# Fitting a helical minibinder to LolA

How do you bury a large hydrophobic surface without stranding the polar groups mixed into it? That is the problem posed by the outer membrane lipoprotein carrier protein LolA. At this site, strands rich in leucine and valine lie alongside tyrosines and charged side chains. Our binder has 71 residues and meets them mainly with its first helix, flanked by loops and supported by two more helices. Every structure and binding change here comes from computer prediction, with nothing measured at the bench.

The target sequence: MMIRTLMILLLGFLTLQAWARPLDADTLLTRHCEATSQLEDVKSKANLNLNVLLGVLPYSEKLNGRYFYQKPNRHKLEFDNAPAYLEKAPSLFKWDLPSTEKYKTKILQHTDENSHHLLFLPKNGQSSTLSIKCIFDAENYRLLSQETTYRDGGTVNLSFIYKDGTKLPVLEKVEAKVTIPSYSLTGGATITFSGQEVNQGLDESVFHKTDA

The starting binder: MKKKSNFSIVIFLFAVIFFVRFDDDSREELEELKEEVKKLKDKVDSSDDDDSEFIKKLIEIVLPMLEQKLQ

Predicted complex (target, then binder):
């Protein structure tokens, strides 16, 4: 009697966990925003490790710099000894989620209980993007990866690694893998963050292109 | 002197590639980037340093991407 009852409860518990839901897209996105809402700003050191192959031409570079983030979407990466024209470079870290005004969303069904998969499809049929798949942690709703597939067969895959021991979604590392077959381009970049100062306030001048 | 500026040129060109591929539709920013890439092309075309072949190949990728996006 006790063993049978325990087995029934254990089976019910396992079944419940295996079939704990995908959320609808709006709820998933809301939970993600709530999970990140307390992160106001970050200042950190940054190290970039770039390794690329363009046809047969390899290029590798390691750079040090500083990274700044301010909610909801301001990012800045500065490299040591960089000339002024890099201030005009768009942020390498435009990994904010795609706009739901420009993309329709679809929850993907899968059996992995540790994540939620959300597919973004452009509403504009002329977009060079075919799809963007975002994977979220099922427990804390943090963005874990973003895979963009392009019309030409190219891909850009981003993986996000967060600092251990903090409740806030503070990045420790971003890994990028790129394949653009039409240009014979393959490679990757890794950005590692350190010395993160979180929610200490940033000077407004950080995001102004003032001053040398 | 070239040699610090070569990594900056490469980083800038990759930043443009990512900006264009993330479907950013800011036409004003795209026009500014196109002008900056053209300036870099003129500098690189007049240079014969070690990295100029790689950079020239990147520019051959980046300019058409910008022009297509601006159509």
């Amino acid at each position: 009697m006790m063993i049978r009852t325990l087995m029934i409860l254990l089976l019910g518990f396992l079944t419940l966990q295996a079939w704990a839901r995908p959320l609808d897209a709006d709820t998933l996105l809301t939970r993600h925003c709530e999970a990140t809402s307390q992160l106001e700003d970050v200042k950190s050191k940054a190290n970039l490790n770039l390794n690329v192959l363009l046809g047969v031409l390899p290029y590798s570079e390691k750079l040090n710099g500083r990274y700044f983030y301010q909610k909801p979407n301001r990012h800045k990466l500065e490299f040591d000894n960089a000339p002024a024209y890099l201030e005009k470079a768009p942020s390498l870290f435009k990994w904010d989620l795609p706009s739901t005004e420009k993309y329709k969303t679809k929850i993907l069904q899968h059996t992995d209980e540790n994540s939620h998969h959300l597919l973004f499809l452009p509403k504009n049929g002329q977009s060079s993007t075919l799809s963007i798949k975002c994977i979220f942690d099922a427990e804390n709703y943090r963005l874990l990866s973003q895979e963009t597939t392009y019309r030409d067969g190219g891909t850009v895959n981003l993986s996000f690694i967060y600092k251990d021991g903090t409740k806030l979604p503070v990045l420790e590392k971003v890994e990028a893998k790129v394949t653009i077959p039409s240009y014979s381009l393959t490679g990757g970049a890794t950005i590692t963050f350190s010395g993160q100062e979180v929610n200490q306030g940033l000077d407004e001048s950080v995001f102004h292109k003032t001053d040398a | 002197m070239k040699k610090k500026s070569n990594f900056s040129i490469v980083i800038f060109l990759f930043a443009v590639i990512f900006f264009v591929r993330f479907d950013d539709d800011s036409r004003e920013e795209l026009e500014e980037l196109k002008e900056e890439v053209k300036k870099l092309k003129d500098k690189v075309d007049s240079s014969d340093d070690d990295d100029s072949e790689f950079i020239k190949k990147l520019i051959e990728i980046v300019l058409p991407m910008l022009e297509q996006k601006l159509q």

Each trial modifies the current lead, which at first is this starting design.

## Trial 1: I61W

I61W ranks lower. In the binder's third helix, Ile61 rests against target Leu54 and Tyr183. With tryptophan, no reliable binding arrangement emerges, so we can only suspect that the ring is too bulky.

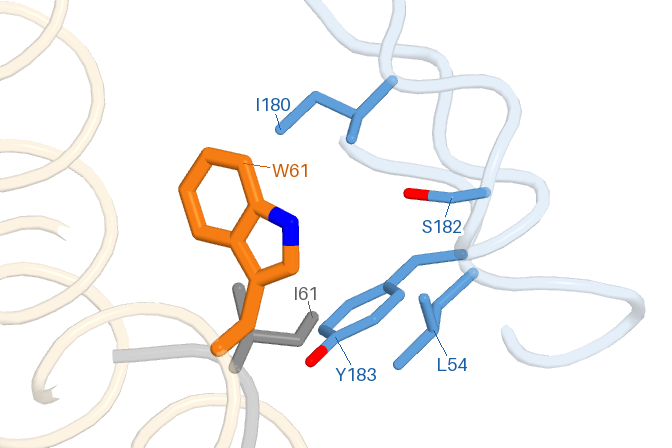
I61W near target Leu54 and Tyr183, with old side chains in gray, new ones in orange and target residues in blue. Dashes in these pictures mark polar contacts in a single prediction; the text goes by what most predictions agree on, which may be fewer bonds.

## Trial 2: K57N/I61M

K57N/I61M leaves the ranking about level, and we keep the current lead. Binder position 57, also in the third helix, trades target Leu54 for Leu57. The binder's Met61 retains target Tyr183 and reaches Leu185 instead of Leu54. Perhaps a flexible chain fits where tryptophan cannot, though the paired replacements could mask each other.

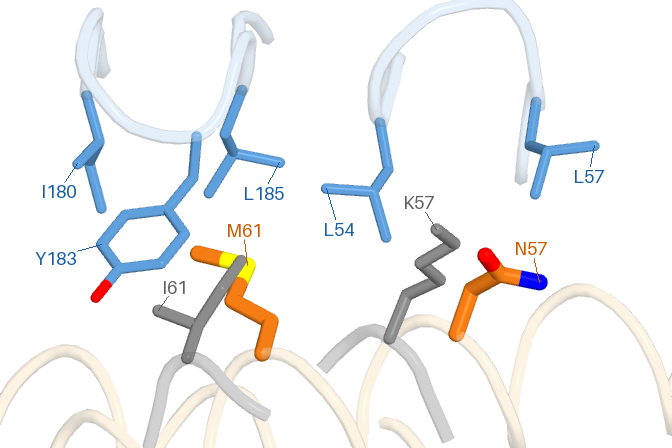
K57N/I61M with target Leu54, Leu57, Tyr183 and Leu185.

## Trial 3: V10L

V10L is predicted to diminish binding. Val10, in the binder's first helix, lies against target Tyr59. Leucine adds just one carbon, yet the complex becomes uncertain, suggesting that this spot is particular about shape.

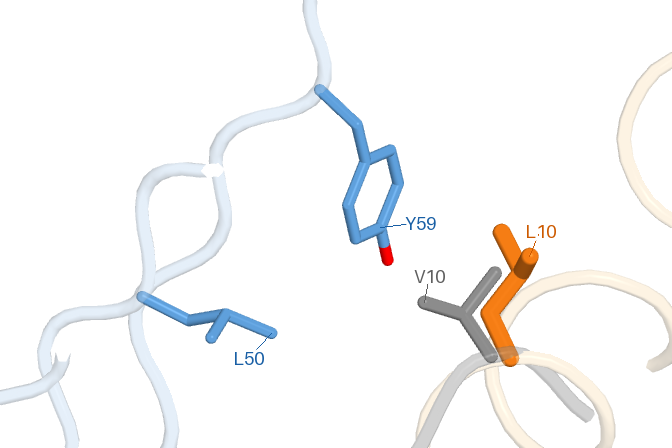
V10L beside target Leu50 and Tyr59.

## Trial 4: F54W

F54W is computed to be unfavorable. From the third helix, binder Phe54 covers target Leu54, Leu57 and Tyr59. Tryptophan gives no dependable placement of the binder; the smaller ring may suit this patch better.

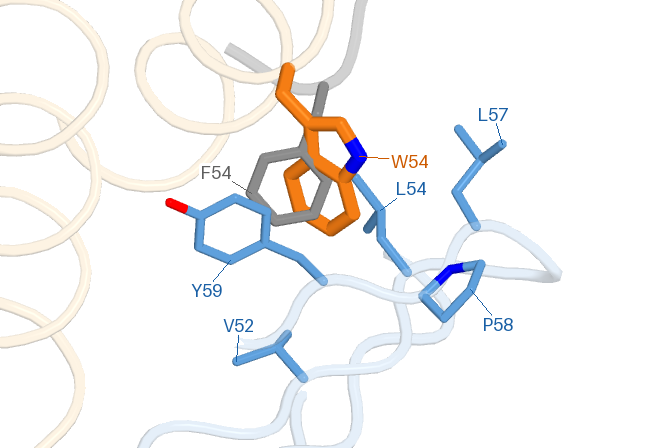
F54W among target Val52, Leu54, Leu57 and Tyr59.

## Trial 5: K57R

K57R makes little predicted difference and is set aside. The binder's arginine leans on target Leu54 just as lysine does, which is reasonable for two long, positively charged side chains.

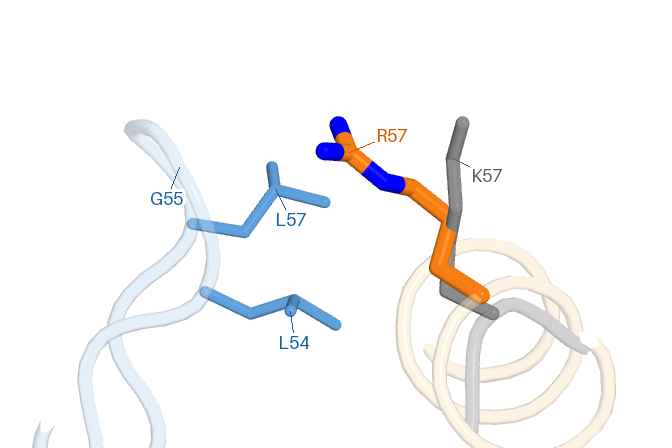
K57R next to target Leu54 and Leu57.

## Trial 6: F14W

F14W is predicted to boost binding and becomes the current lead. In the binder's first helix, Phe14 touches target Leu50, Val52 and Leu185. Tryptophan keeps the first two and exchanges Leu185 for Val178 and Gly187, plausibly filling the hollow more completely.

Elsewhere, binder Ser8 gains a backbone hydrogen bond with target Glu61. Binder Ile9 and Phe54 pick up packing against target Tyr85 and Val52, respectively, while binder Leu58 leaves target Leu54.

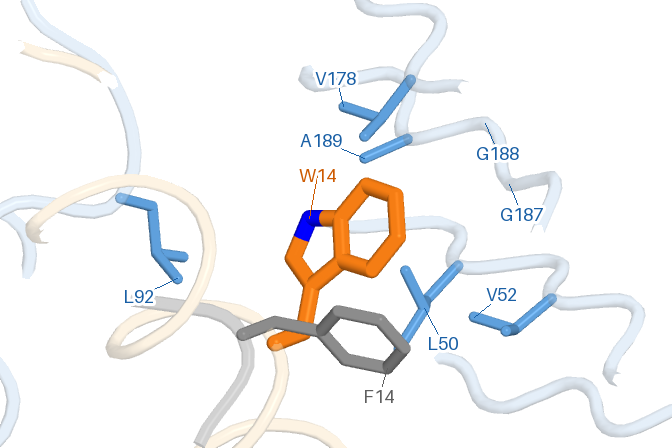
F14W with target Leu50, Val52, Val178 and Gly187.

## Trial 7: L33I/F54L

L33I/F54L ranks far lower. Leu33, in the binder's second helix, contacts target Pro90, while binder Phe54 spans target Val52, Leu54, Leu57 and Tyr59. The variant cannot be placed with confidence. Losing the broad aromatic face is a plausible cause, but either replacement could be responsible.

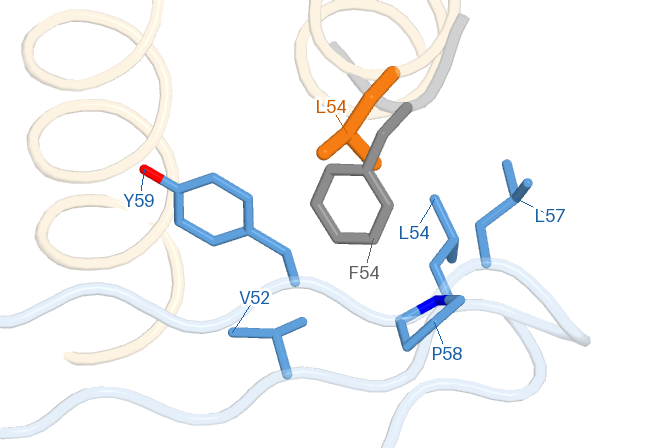
F54L facing target Val52, Leu54, Leu57 and Tyr59.

## Trial 8: K57E

With K57E, the design ranks lower. The binder's lysine now lies along target Leu54 and Leu57, whereas glutamate only grazes them. The backbone hydrogen bond between binder Ser8 and target Glu61 also disappears. Reach alone is a poor explanation, since shorter asparagine is tolerated alongside I61M; the negative charge may matter.

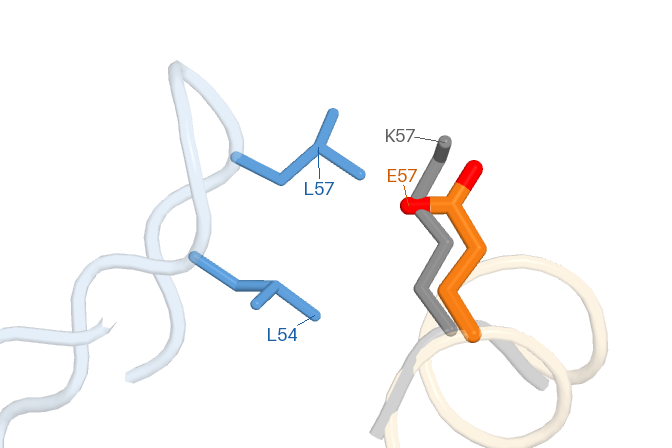
K57E beside target Leu54 and Leu57.

## Trial 9: F19L/D23N

The pair F19L/D23N is computed to be unfavorable. Binder position 19, in the first helix, shifts from target Pro90 to Leu92, and binder Leu33 loses Pro90 too. In the following loop, binder Asp23 hydrogen-bonds to target Tyr103 and Thr129, but asparagine holds no lasting contact. A carboxylate may be the better acceptor for those hydroxyls, although its effect is not isolated.

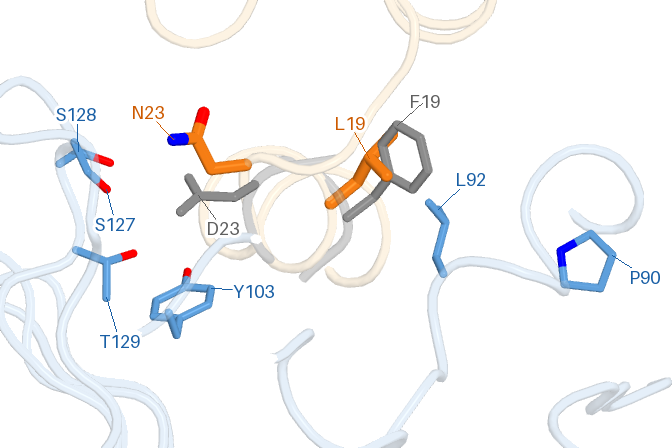
F19L/D23N with target Pro90, Leu92, Tyr103 and Thr129.

## Trial 10: F18Y/D24E

F18Y/D24E is computed to be roughly neutral and is not retained. Phe18, in the binder's first helix, sits among target Leu92, Phe93, Val156, Leu158, Ala176 and Val178. Tyrosine gives up Leu92, Ala176 and Val178 but hydrogen-bonds to the backbone of target Lys94. Meanwhile, binder loop position 24 loses its salt bridge to Lys94, and binder Ile9 its backbone hydrogen bond to target Tyr85. The new bond may offset these losses.

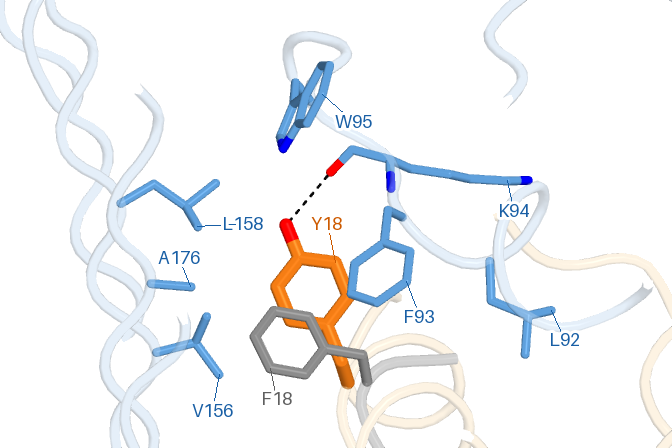
F18Y among target Phe93, Lys94, Val156 and Leu158.

## Trial 11: F7R/D23A

Together, F7R/D23A is predicted to diminish binding. In the binder's opening loop, Arg7 keeps phenylalanine's contact with target Glu61 and adds a salt bridge. However, binder Ser8 loses its backbone hydrogen bond to that glutamate, and binder Ala23 cannot make aspartate's bonds to target Tyr103 and Thr129. Both variants lacking Asp23 fall behind, which suggests its value without proving it.

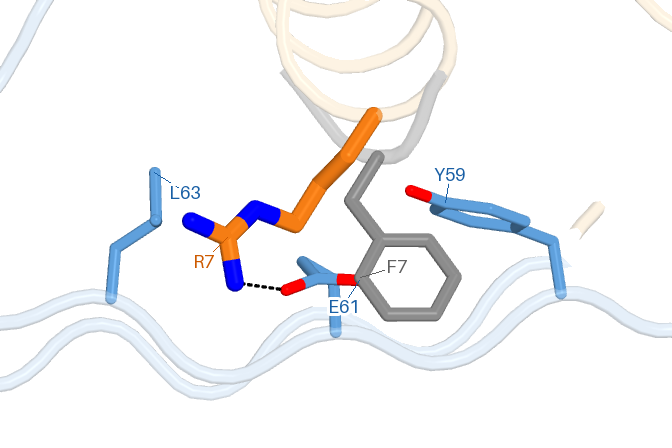
F7R near target Tyr59, Glu61 and Leu63.

## Trial 12: V10T

V10T ranks lower. Threonine nearly matches the shape of binder Val10, but puts a hydroxyl in place of a methyl beside target Tyr59, and the predicted complex becomes unreliable. Taken with V10L, this suggests a need for both small size and nonpolar character.

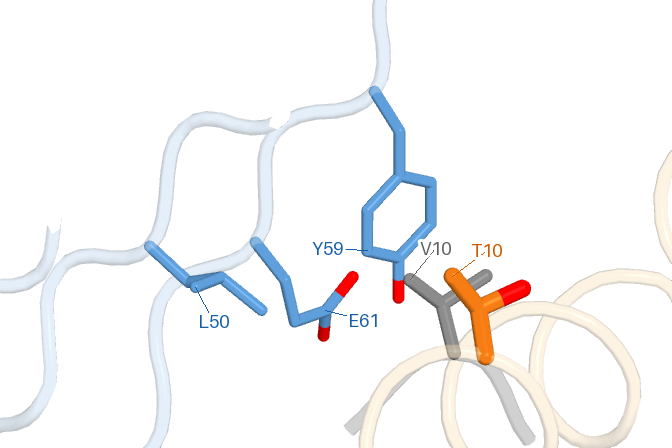
V10T with target Leu50, Tyr59 and Glu61.

## Trial 13: I11T

I11T ranks higher, and we carry it forward. In the binder's first helix, Ile11 touches target Leu48, Leu50, Glu61, Leu63 and Leu86. Threonine keeps its packing on Leu63 and hydrogen-bonds to Glu61. Giving that carboxylate a polar partner may outweigh the lost hydrophobic contact.

Binder Phe12 also gains target Leu86 and Leu92, and binder Trp14 gains target Phe93, while binder Phe19 leaves target Pro90.

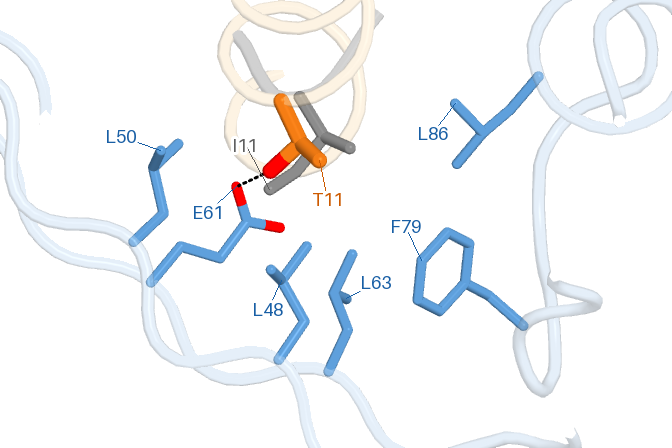
I11T among target Leu48, Leu50, Glu61 and Leu63.

## Trial 14: E36F

E36F leaves predicted binding about unchanged, so the current lead stays. In the binder's second helix, Glu36 only brushes target Tyr85 and Lys88, and phenylalanine only brushes Tyr85. Small gains and losses occur elsewhere, but the ring itself seems to find little to bury.

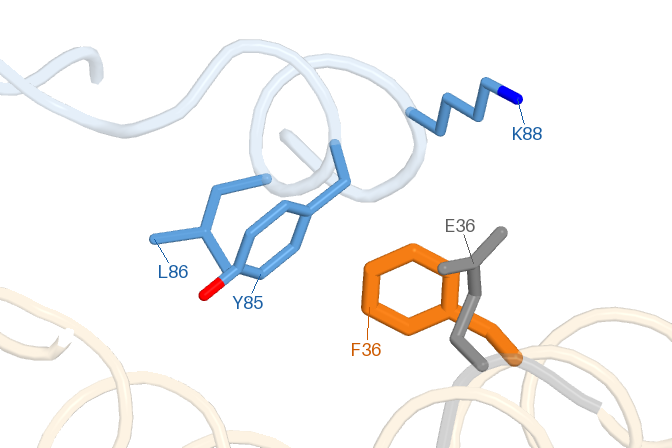
E36F near target Tyr85 and Lys88.

## Trial 15: V10D/F12S

V10D/F12S is computed to be strongly unfavorable. It puts a charge where binder Val10 meets target Tyr59, and removes the first-helix ring that covers target Tyr85, Leu86, Ala89 and Leu92. No trustworthy complex results. Both replacements remove hydrophobic surface, and we cannot divide the blame.

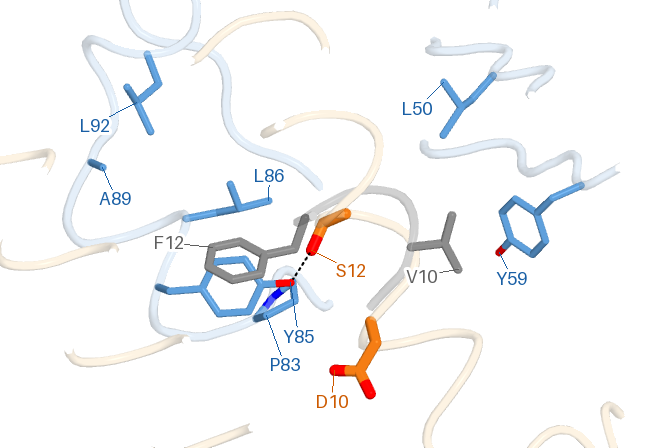
V10D/F12S with target Tyr59, Tyr85, Leu86 and Leu92.

## Trial 16: F19L/F54W

The design with F19L/F54W ranks much lower. Binder Leu19 keeps target Leu92 but loses Lys94. Binder Trp54 retains phenylalanine's partners and adds both packing and a backbone hydrogen bond with target Pro58. Yet binder residues 7, 9 and 12 lose contacts with target Tyr59, Tyr85 and Leu92, respectively. Local gains may come at the expense of the wider fit, which would agree with the result for F54W alone.

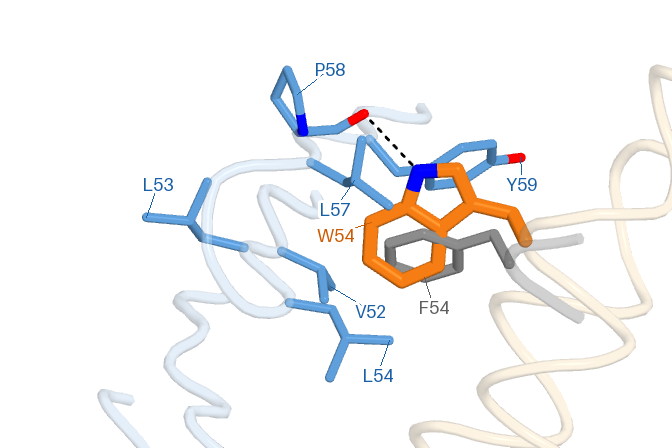
F54W with target Leu54, Leu57, Pro58 and Tyr59.

## Trial 17: F7V/F22R

F7V/F22R is predicted to boost binding, and both replacements stay. Binder position 7 leaves target Tyr59 and Glu61, moving its backbone hydrogen bond from Tyr59 to Tyr85. In the loop after the binder's first helix, Phe22 lies against target Lys94, Trp95 and Asp96; arginine instead hydrogen-bonds to the Asp96 backbone.

Binder Ser8 gains a further hydrogen bond to target Glu61, and binder Glu36 settles against target Tyr85, though binder Trp14 loses target Gly187. These polar margins may be better served without the rings, but neither replacement can take the credit alone.

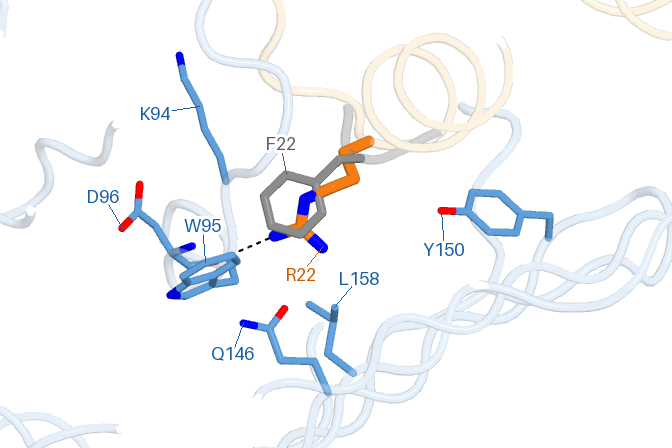
F22R beside target Lys94, Trp95 and Asp96.

## The final design

The best design carries F7V/I11T/F14W/F22R. It ranks far higher than the start, and its interface is predicted with confidence.

Its sequence: MKKKSNVSIVTFLWAVIFFVRRDDDSREELEELKEEVKKLKDKVDSSDDDDSEFIKKLIEIVLPMLEQKLQ

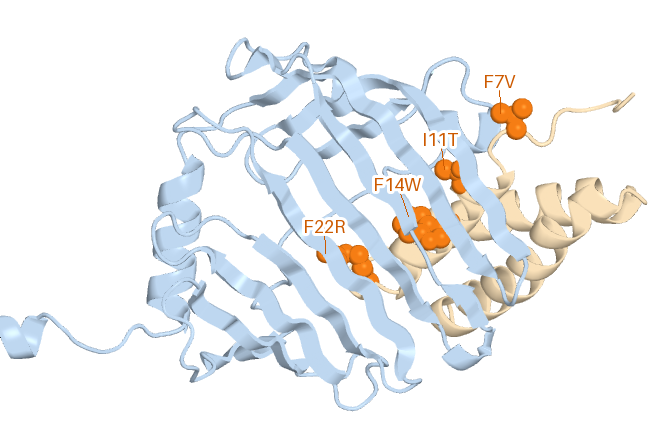
The whole final complex, with the target in pale blue, the binder in pale orange and side chains that differ from the start as orange spheres.

## What LolA asks of a binder

The predictions favor a hydrophobic first helix with carefully matched side chains. On the binder, that means small, nonpolar Val10 against target Tyr59, and large Trp14 against target Leu50, Val52, Phe93 and Val178. Binder Phe12 covers target Tyr85, Leu86 and Leu92, while an aromatic at binder position 18 meets target Val156 and Leu158. In the third helix, binder Phe54 and a moderately sized hydrophobic residue at 61 complete the packing.

They also favor polar partners for the target's polar groups: binder Ser8 and Thr11 for Glu61, and probably binder Asp23 for Tyr103, Ser127 and Thr129. Binder Arg21 holds a salt bridge to target Asp152, though it is never varied, and Val7 and Arg22 are supported only as a pair.

On this computed evidence, avoid enlarging binder position 10 or making it polar, placing tryptophan at 54 or 61, or putting glutamate at 57. Be cautious about removing the binder's Phe12, Phe19 or Asp23, and judge each new contact by what happens across the whole interface.